# Designing a minibinder against glutaredoxin

The target is glutaredoxin, a small thiol-disulfide exchange protein, and the sequence here may be one domain of it.

Target sequence: MAKITLYTTDFCPYCVRAKQLLEKRELAFEEINLARDPDGRAKLVELTGMMTFPQILVGSQPLGGYDQLAAADRSGELSALLATA

Starting binder, 87 residues: GPEDEEMKENAKQFADMFPDIIEEKDRELLEFLIEFLKNPKALEIFKEAAKENEELKDNKIADEVIELMENYEEGDKEKILEIVLNN

Folding the sequences together gives this model.
Amino acid sequence: MAKITLYTTDFCPYCVRAKQLLEKRELAFEEINLARDPDGRAKLVELTGMMTFPQILVGSQPLGGYDQLAAADRSGELSALLATA
Amino acid sequence: GPEDEEMKENAKQFADMFPDIIEEKDRELLEFLIEFLKNPKALEIFKEAAKENEELKDNKIADEVIELMENYEEGDKEKILEIVLNN
């Protein structure tokens, strides 16, 4: 199974929605909260080009933010992640 | 600075979500929102963003929640929870 990584910050409502979605689908994920980690934020921006939260990675590949996660869920792509792991 | 930009982004996200929080009676996000709006700067940005959300127009529940947050006191969290979760 590909590892799902969810980057979050403190008062991030779509981070909560992302977690709810992943938990509803019983998809394991690692949460990395960057609220007090400016170096981690800079590295994430360098990797993904995004400055907003949440950010979701599947393995080393950026999936995007909440909109992209929700779209992947609707399309069945998240279910496919479970099947191919 | 960076903290102010993050607060603006979070306030916009909450304002976009607020009709859904009310309709779905999402306790987890509602409590999260209450905690966020205790910051007066966050509340003001949220109120401005909420004015742009047509789904909140004439929403008496939303108006009452905002009113309680403007003068937030002990016990108001429970009032807000009852207003939203019990209609």
């Amino acid at each position: 199974m590909a590892k799902i990584t969810l980057y979050t910050t403190d008062f991030c409502p779509y981070c909560v929605r992302a977690k709810q979605l992943l938990e509803k689908r019983e998809l394991a994920f690692e949460e990395i909260n960057l609220a007090r980690d400016p170096d981690g934020r800079a590295k994430l921006v360098e990797l993904t080009g995004m400055m907003t939260f949440p950010q979701i990675l599947v393995g080393s590949q950026p999936l995007g933010g909440y909109d992209q996660l929700a779209a992947a869920d609707r399309s069945g792509e998240l279910s496919a992640l479970l099947a191919t792991a | 600075g960076p903290e102010d930009e993050e607060m603006k982004e979070n306030a916009k996200q909450f304002a976009d979500m607020f009709p859904d929080i009310i309709e779905e009676k999402d306790r987890e996000l509602l409590e999260f929102l209450i905690e966020f709006l205790k910051n007066p700067k966050a509340l003001e940005i949220f109120k401005e963003a909420a004015k742009e959300n047509e789904e909140l127009k004439d929403n008496k529940i939303a108006d009452e929640v905002i009113e309680l947050m403007e003068n937030y006191e002990e016990g108001d969290k429970e009032k807000i929870l009852e207003i939203v979760l019990n209609n």

The site combines the target's loop residues T9, D10, F11, C12 and F53 with its helical residues P13, Y14, V16, R17, Q20 and R41. The binder faces it mainly with helices 1 and 2. All structures and binding changes here are computed predictions, not measurements.

Each mutant is made from, and compared with, the best design so far, called the incumbent. Residues belong to the binder unless marked as the target's.

1. What does R27E do in helix 2? Predicted binding is essentially unchanged, and the starting design remains the incumbent. Neither side chain steadily touches the target, which may be why the charge reversal is tolerated, although Q13 loses its hydrogen bond to the backbone of target Y14.

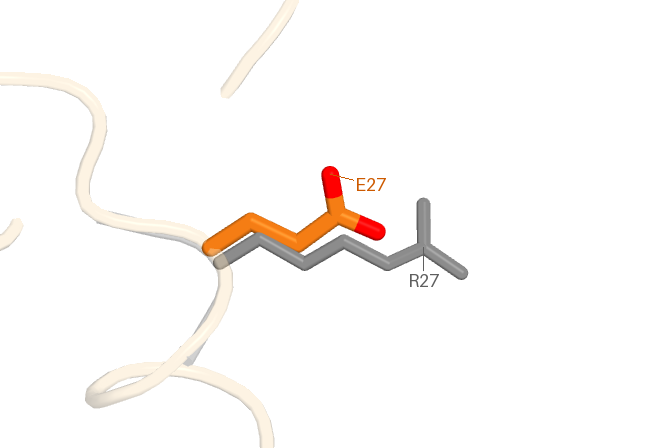
R27E, with no target residue near enough to draw; close-ups show old side chains in gray, new ones in orange and target residues in blue. Here and below, any dashes link polar atoms that lie close in one sampled model; the description keeps to bonds found in a majority of the models.

2. How do E9Y, Q13R and F36V fare together? The mutant is predicted to bind more weakly. In the incumbent, E9 lies against target T52, Q13 hydrogen-bonds to the backbone of target Y14 and F53, and F36 meets target F11. The mutant cannot be placed reliably, so the cause is unresolved.

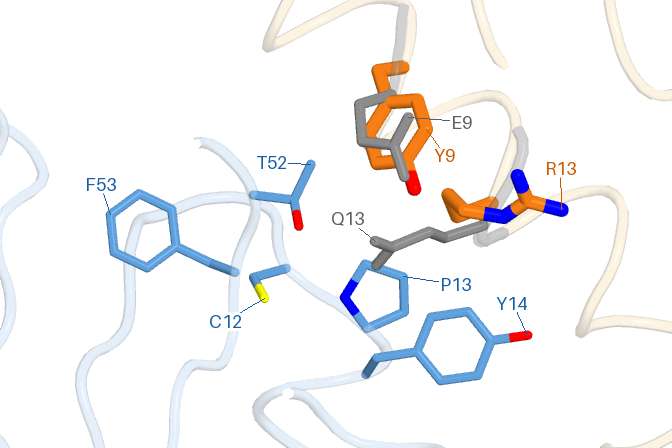
Q13R and E9Y with target C12, P13, Y14, T52 and F53.

3. What follows from E6D, M17Y and E35F? Predicted binding is reduced. D6 keeps the links to target T9 and R41, and F35 gains packing against target F11. However, Y17 lacks methionine's contact with target P13, and F32 loses that contact too. Poorer coverage of the proline may contribute.

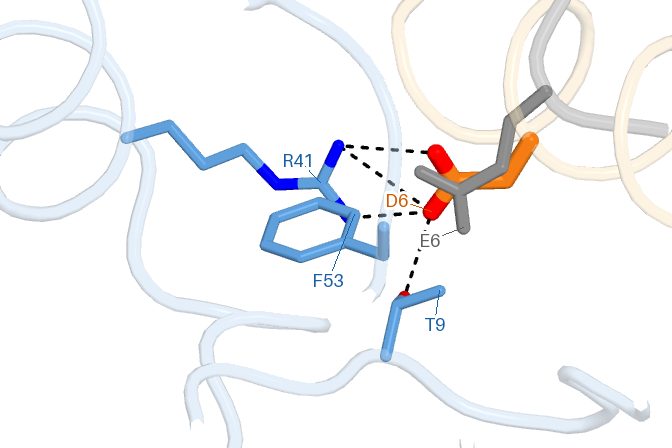
E6D with target T9, R41 and F53.

4. What about D16K, E24L and E28D? This mutant scores below the incumbent. Position 16 only grazes target Y14 either way, but L24 gives up the salt bridge to target R17, and the shorter D28 loses packing with target V16 and a hydrogen bond to target Q20. N10 and F32 also lose some packing, so the cost may be shared.

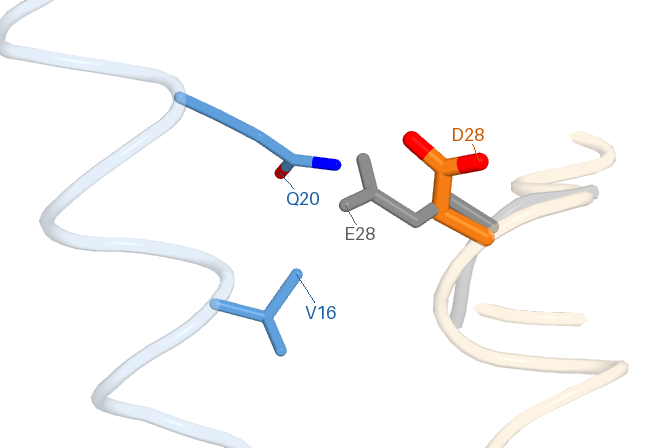
E28D with target V16 and Q20.

5. Where do E9A, F14L and F32Y lead? Predicted binding is greatly reduced, and no dependable bound arrangement emerges. F14 in helix 1 had rested on target P13, while F32 in helix 2 covered target F11, C12, P13 and V16. Removing one ring and adding a hydroxyl to the other may disturb this nonpolar cluster, though E9A could also contribute.

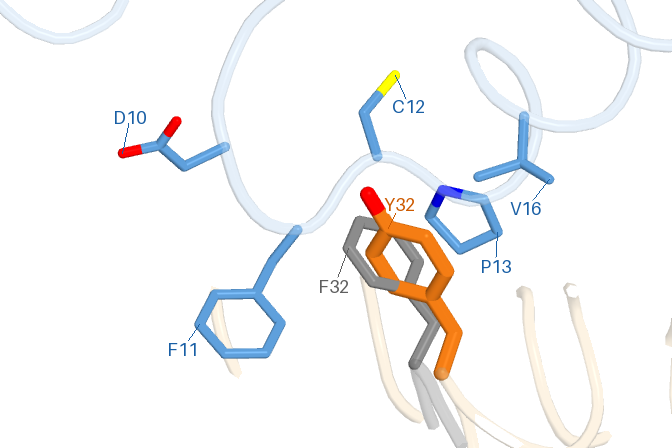
F32Y with target D10, F11, C12, P13 and V16.

6. Does L68I in helix 4 matter? The mutant scores about level with the incumbent and is not kept. The two side chains are similarly hydrophobic, and neither makes lasting contact with the target.

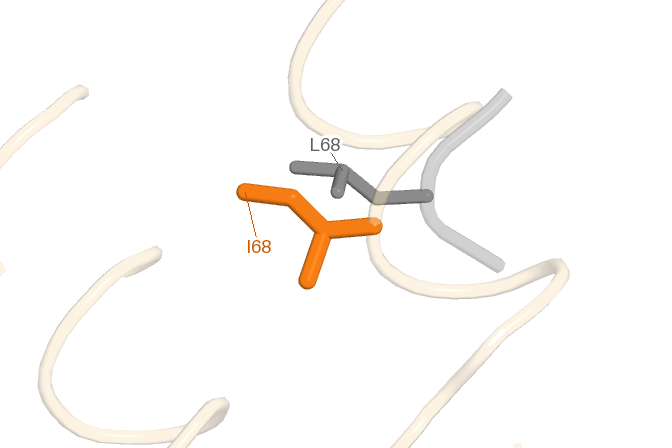
L68I, with no target residue close enough to show.

7. What happens with N10Q, F32L and N59D? The mutant is predicted to bind much more tightly, and all three replacements are carried forward. The longer Q10 hydrogen-bonds to the backbone of target D10 instead of target F11, and leaves target P13. L32 touches only target F11, and D59, in a loop, has no steady target contact. F14 now reaches target F11 too, while E6 loses packing with target T9 and Q13 its hydrogen bond to target Y14. A better fit around target F11 is plausible, but no single replacement can take the credit.

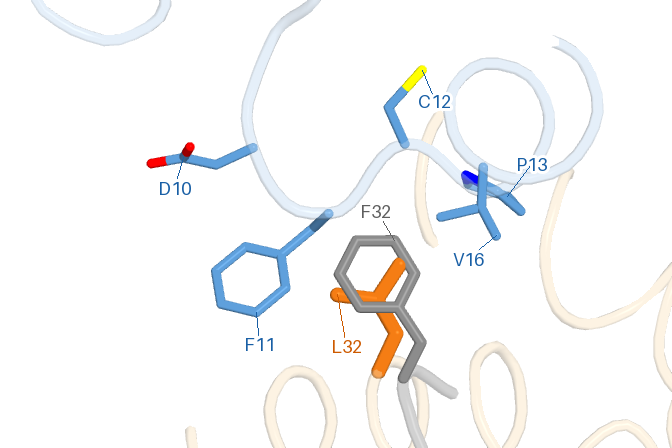
F32L with target D10, F11, C12, P13 and V16.

8. How does the binder take F14I, E28M and L32V? It scores far below the new incumbent. I14 keeps target P13 but loses target F11, M28 keeps target V16 but loses the hydrogen bond to target Q20, and V32 still meets target F11. The smaller, beta-branched residues at 14 and 32 may fill the interface less well.

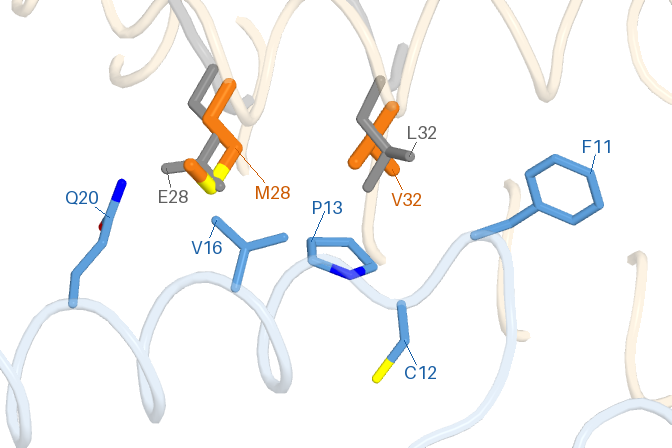
L32V and E28M with target F11, C12, P13, V16 and Q20.

9. What is the effect of E6M in helix 1? Predicted binding stays about the same, and E6 is retained. Methionine gives up the salt bridge to target R41 and finds no steady partner, suggesting that this charge pair adds little.

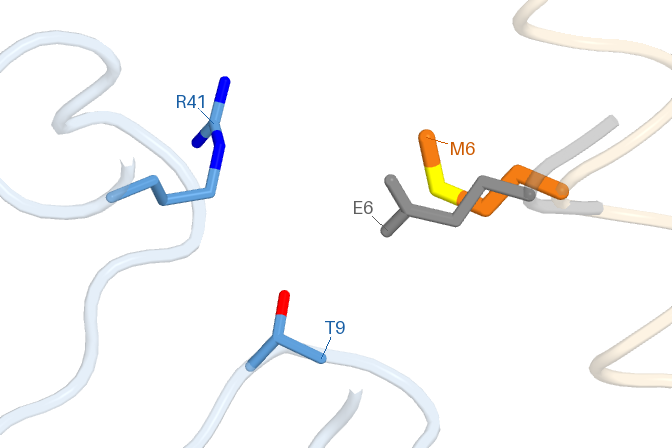
E6M with target T9 and R41.

10. What comes of F14L, L32K and F36Y? The mutant is predicted to bind far more weakly, and its position on the target is uncertain. All three original side chains press against target F11. A charge and a hydroxyl probably suit that nonpolar ring poorly, and L14 offers less surface to cover it.

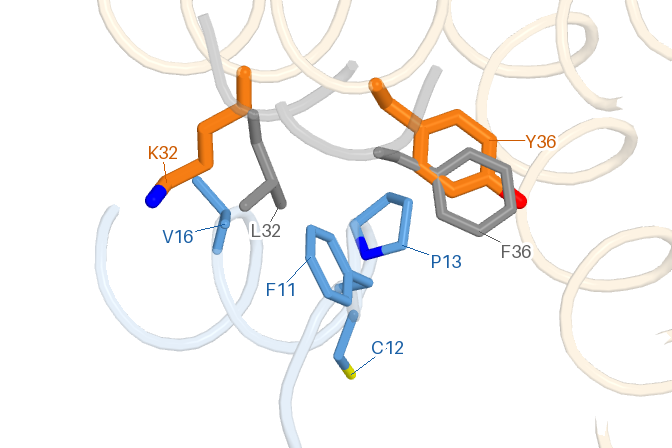
L32K and F36Y with target F11, C12, P13 and V16.

11. And M17D, L29D and E35L? Predicted binding is sharply reduced, with no trustworthy model of the complex. M17 had contacted target P13, Y14 and R17, and L29 target P13, V16 and R17, while E35 only brushed target F11. Even near an arginine, short, charged aspartates are probably poor substitutes for that hydrophobic packing.

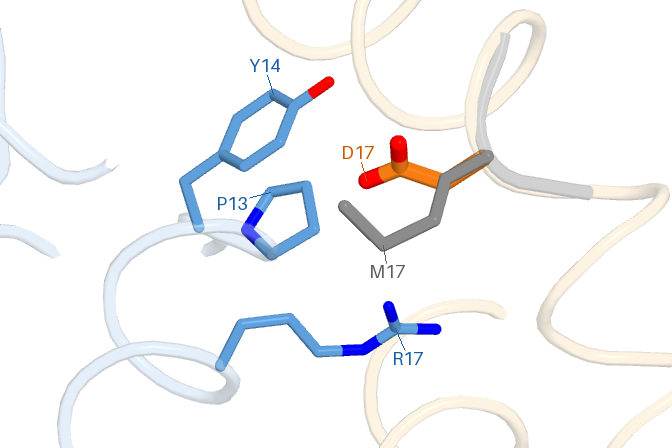
M17D, laid onto the earlier design's pose, with target P13, Y14 and R17.

12. What do Q10A, E24A and E28G change? The mutant scores below the incumbent. Trimming these side chains removes the hydrogen bonds to target D10 and Q20, the salt bridge to target R17, and packing with target F11 and V16. New contacts from Q13 to the backbone of target Y14 and from E35 to target F11 apparently do not compensate.

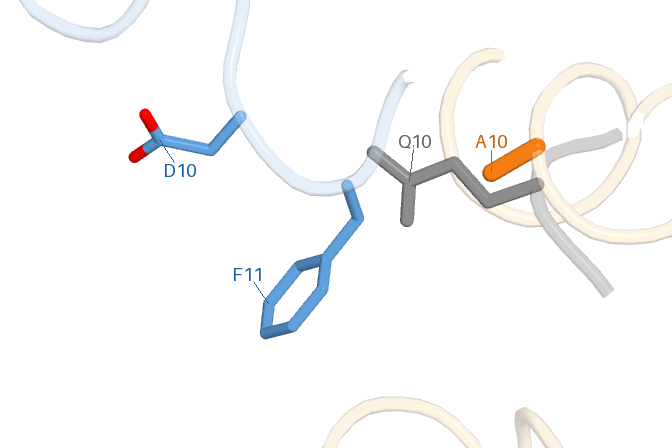
Q10A with target D10 and F11.

13. Does E9I in helix 1 make a difference? Predicted binding is improved, and this mutant becomes the incumbent. E9 no longer has a steady target contact at this stage, and I9 makes none, so contacts do not explain the gain.

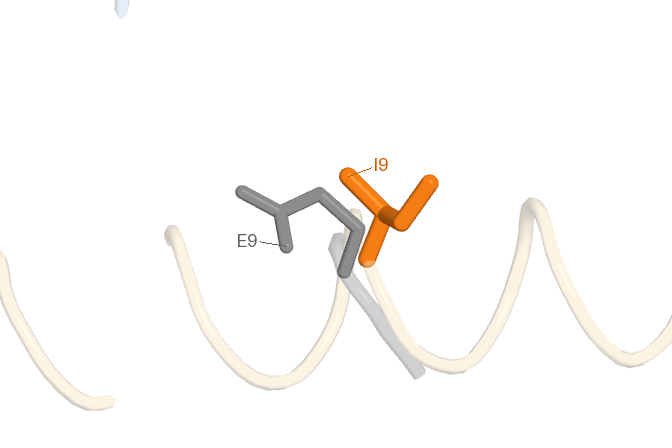
E9I, with no target residue close enough to show.

14. How does Q13M in helix 1 compare? It is predicted to bind more weakly. Both side chains lie against target P13 and Y14, so the contacts give no clear reason. Glutamine's amide may better suit the nearby target backbone, to which it hydrogen-bonded in the starting design.

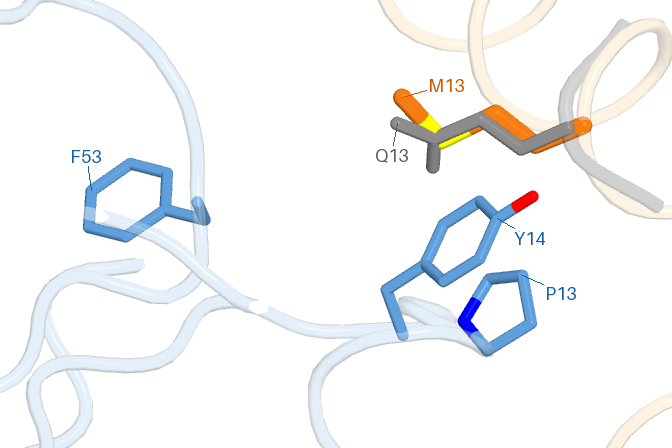
Q13M with target P13, Y14 and F53.

15. What does E24Q do in helix 1? Predicted binding is little changed, and the incumbent stays. The neutral amide loses the salt bridge to target R17, and E6 loses its hydrogen bond to target T9, so neither link appears essential.

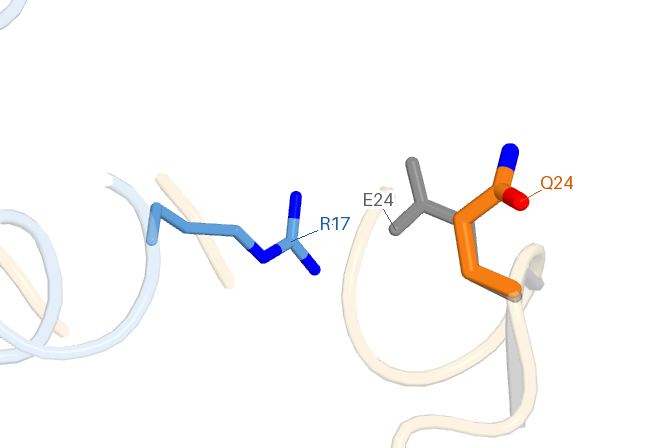
E24Q with target R17.

16. What results from M17H, D26K and F36Y? The mutant scores far below the incumbent and cannot be positioned with confidence. More polar side chains replace M17, which lay against target P13, Y14 and R17, and F36, which met target F11. Lysine replaces the loop aspartate that hydrogen-bonded to target Q20. Any of these could be costly.

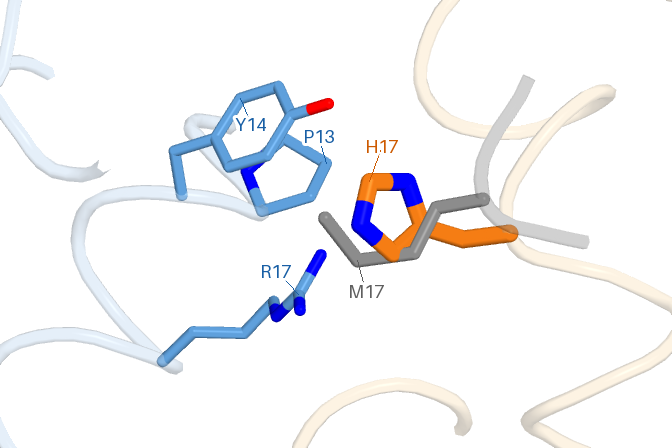
M17H with target P13, Y14 and R17.

17. How do Q10F, Q13F and F14G play out in helix 1? Predicted binding is much reduced, and the bound geometry is unclear. The F10 side chain cannot hydrogen-bond to target D10, and F13 adds bulk beside target P13 and Y14. G14 removes the ring that covered target F11 and P13, and may also loosen the helix.

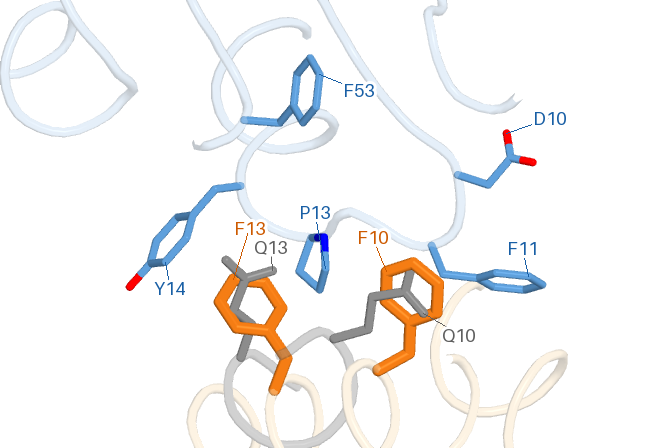
Q13F and Q10F with target D10, F11, P13, Y14 and F53.

18. What about Q10K, D20Y and E24Y? The mutant scores roughly even with the incumbent and is not adopted. Like glutamine, K10 hydrogen-bonds to the backbone of target D10 and touches target F11. Y20 rests against target R17, which D20 only skimmed, while Y24 loses the salt bridge to it and E6 loses its hydrogen bond to target T9.

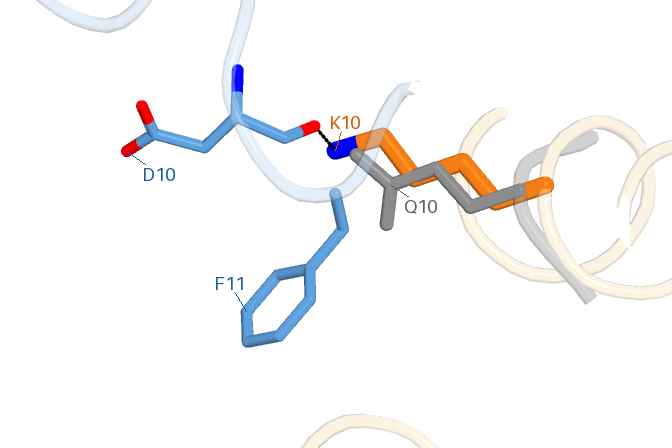
Q10K with target D10 and F11.

The best design carries E9I, N10Q, F32L and N59D. It is predicted to bind far more tightly than the start, with a confidently modelled interface.

Final sequence: GPEDEEMKIQAKQFADMFPDIIEEKDRELLELLIEFLKNPKALEIFKEAAKENEELKDDKIADEVIELMENYEEGDKEKILEIVLNN

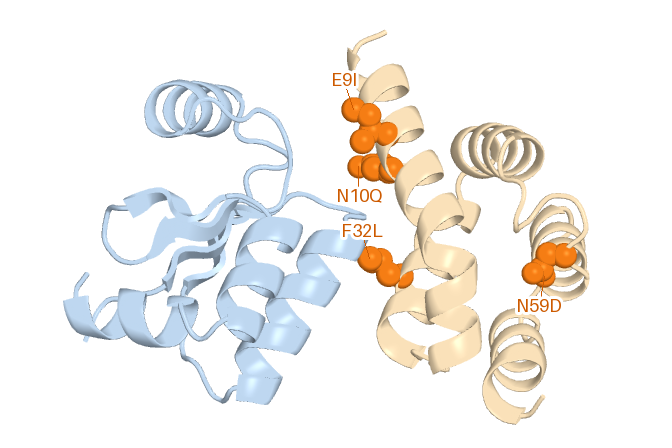
The whole final complex, with the target pale blue, the binder pale orange and side chains that differ from the start as orange spheres.

The predictions favor a hydrophobic surface over target F11, P13, Y14 and V16, supplied by F14, M17, L29, L32 and F36. Around it, they favor a long hydrogen-bond donor at position 10 for the backbone of target D10, glutamine at 13, and D26 and E28 as acceptors for target Q20. Isoleucine is preferred to glutamate at 9 for reasons the contacts do not reveal, while the salt bridges from E6 and E24 each appear dispensable.

Most of these preferences come from combined replacements, so they describe the surface more surely than any one position. The predictions argue against adding charged or polar groups to the hydrophobic patch, shrinking F14, or shortening E28.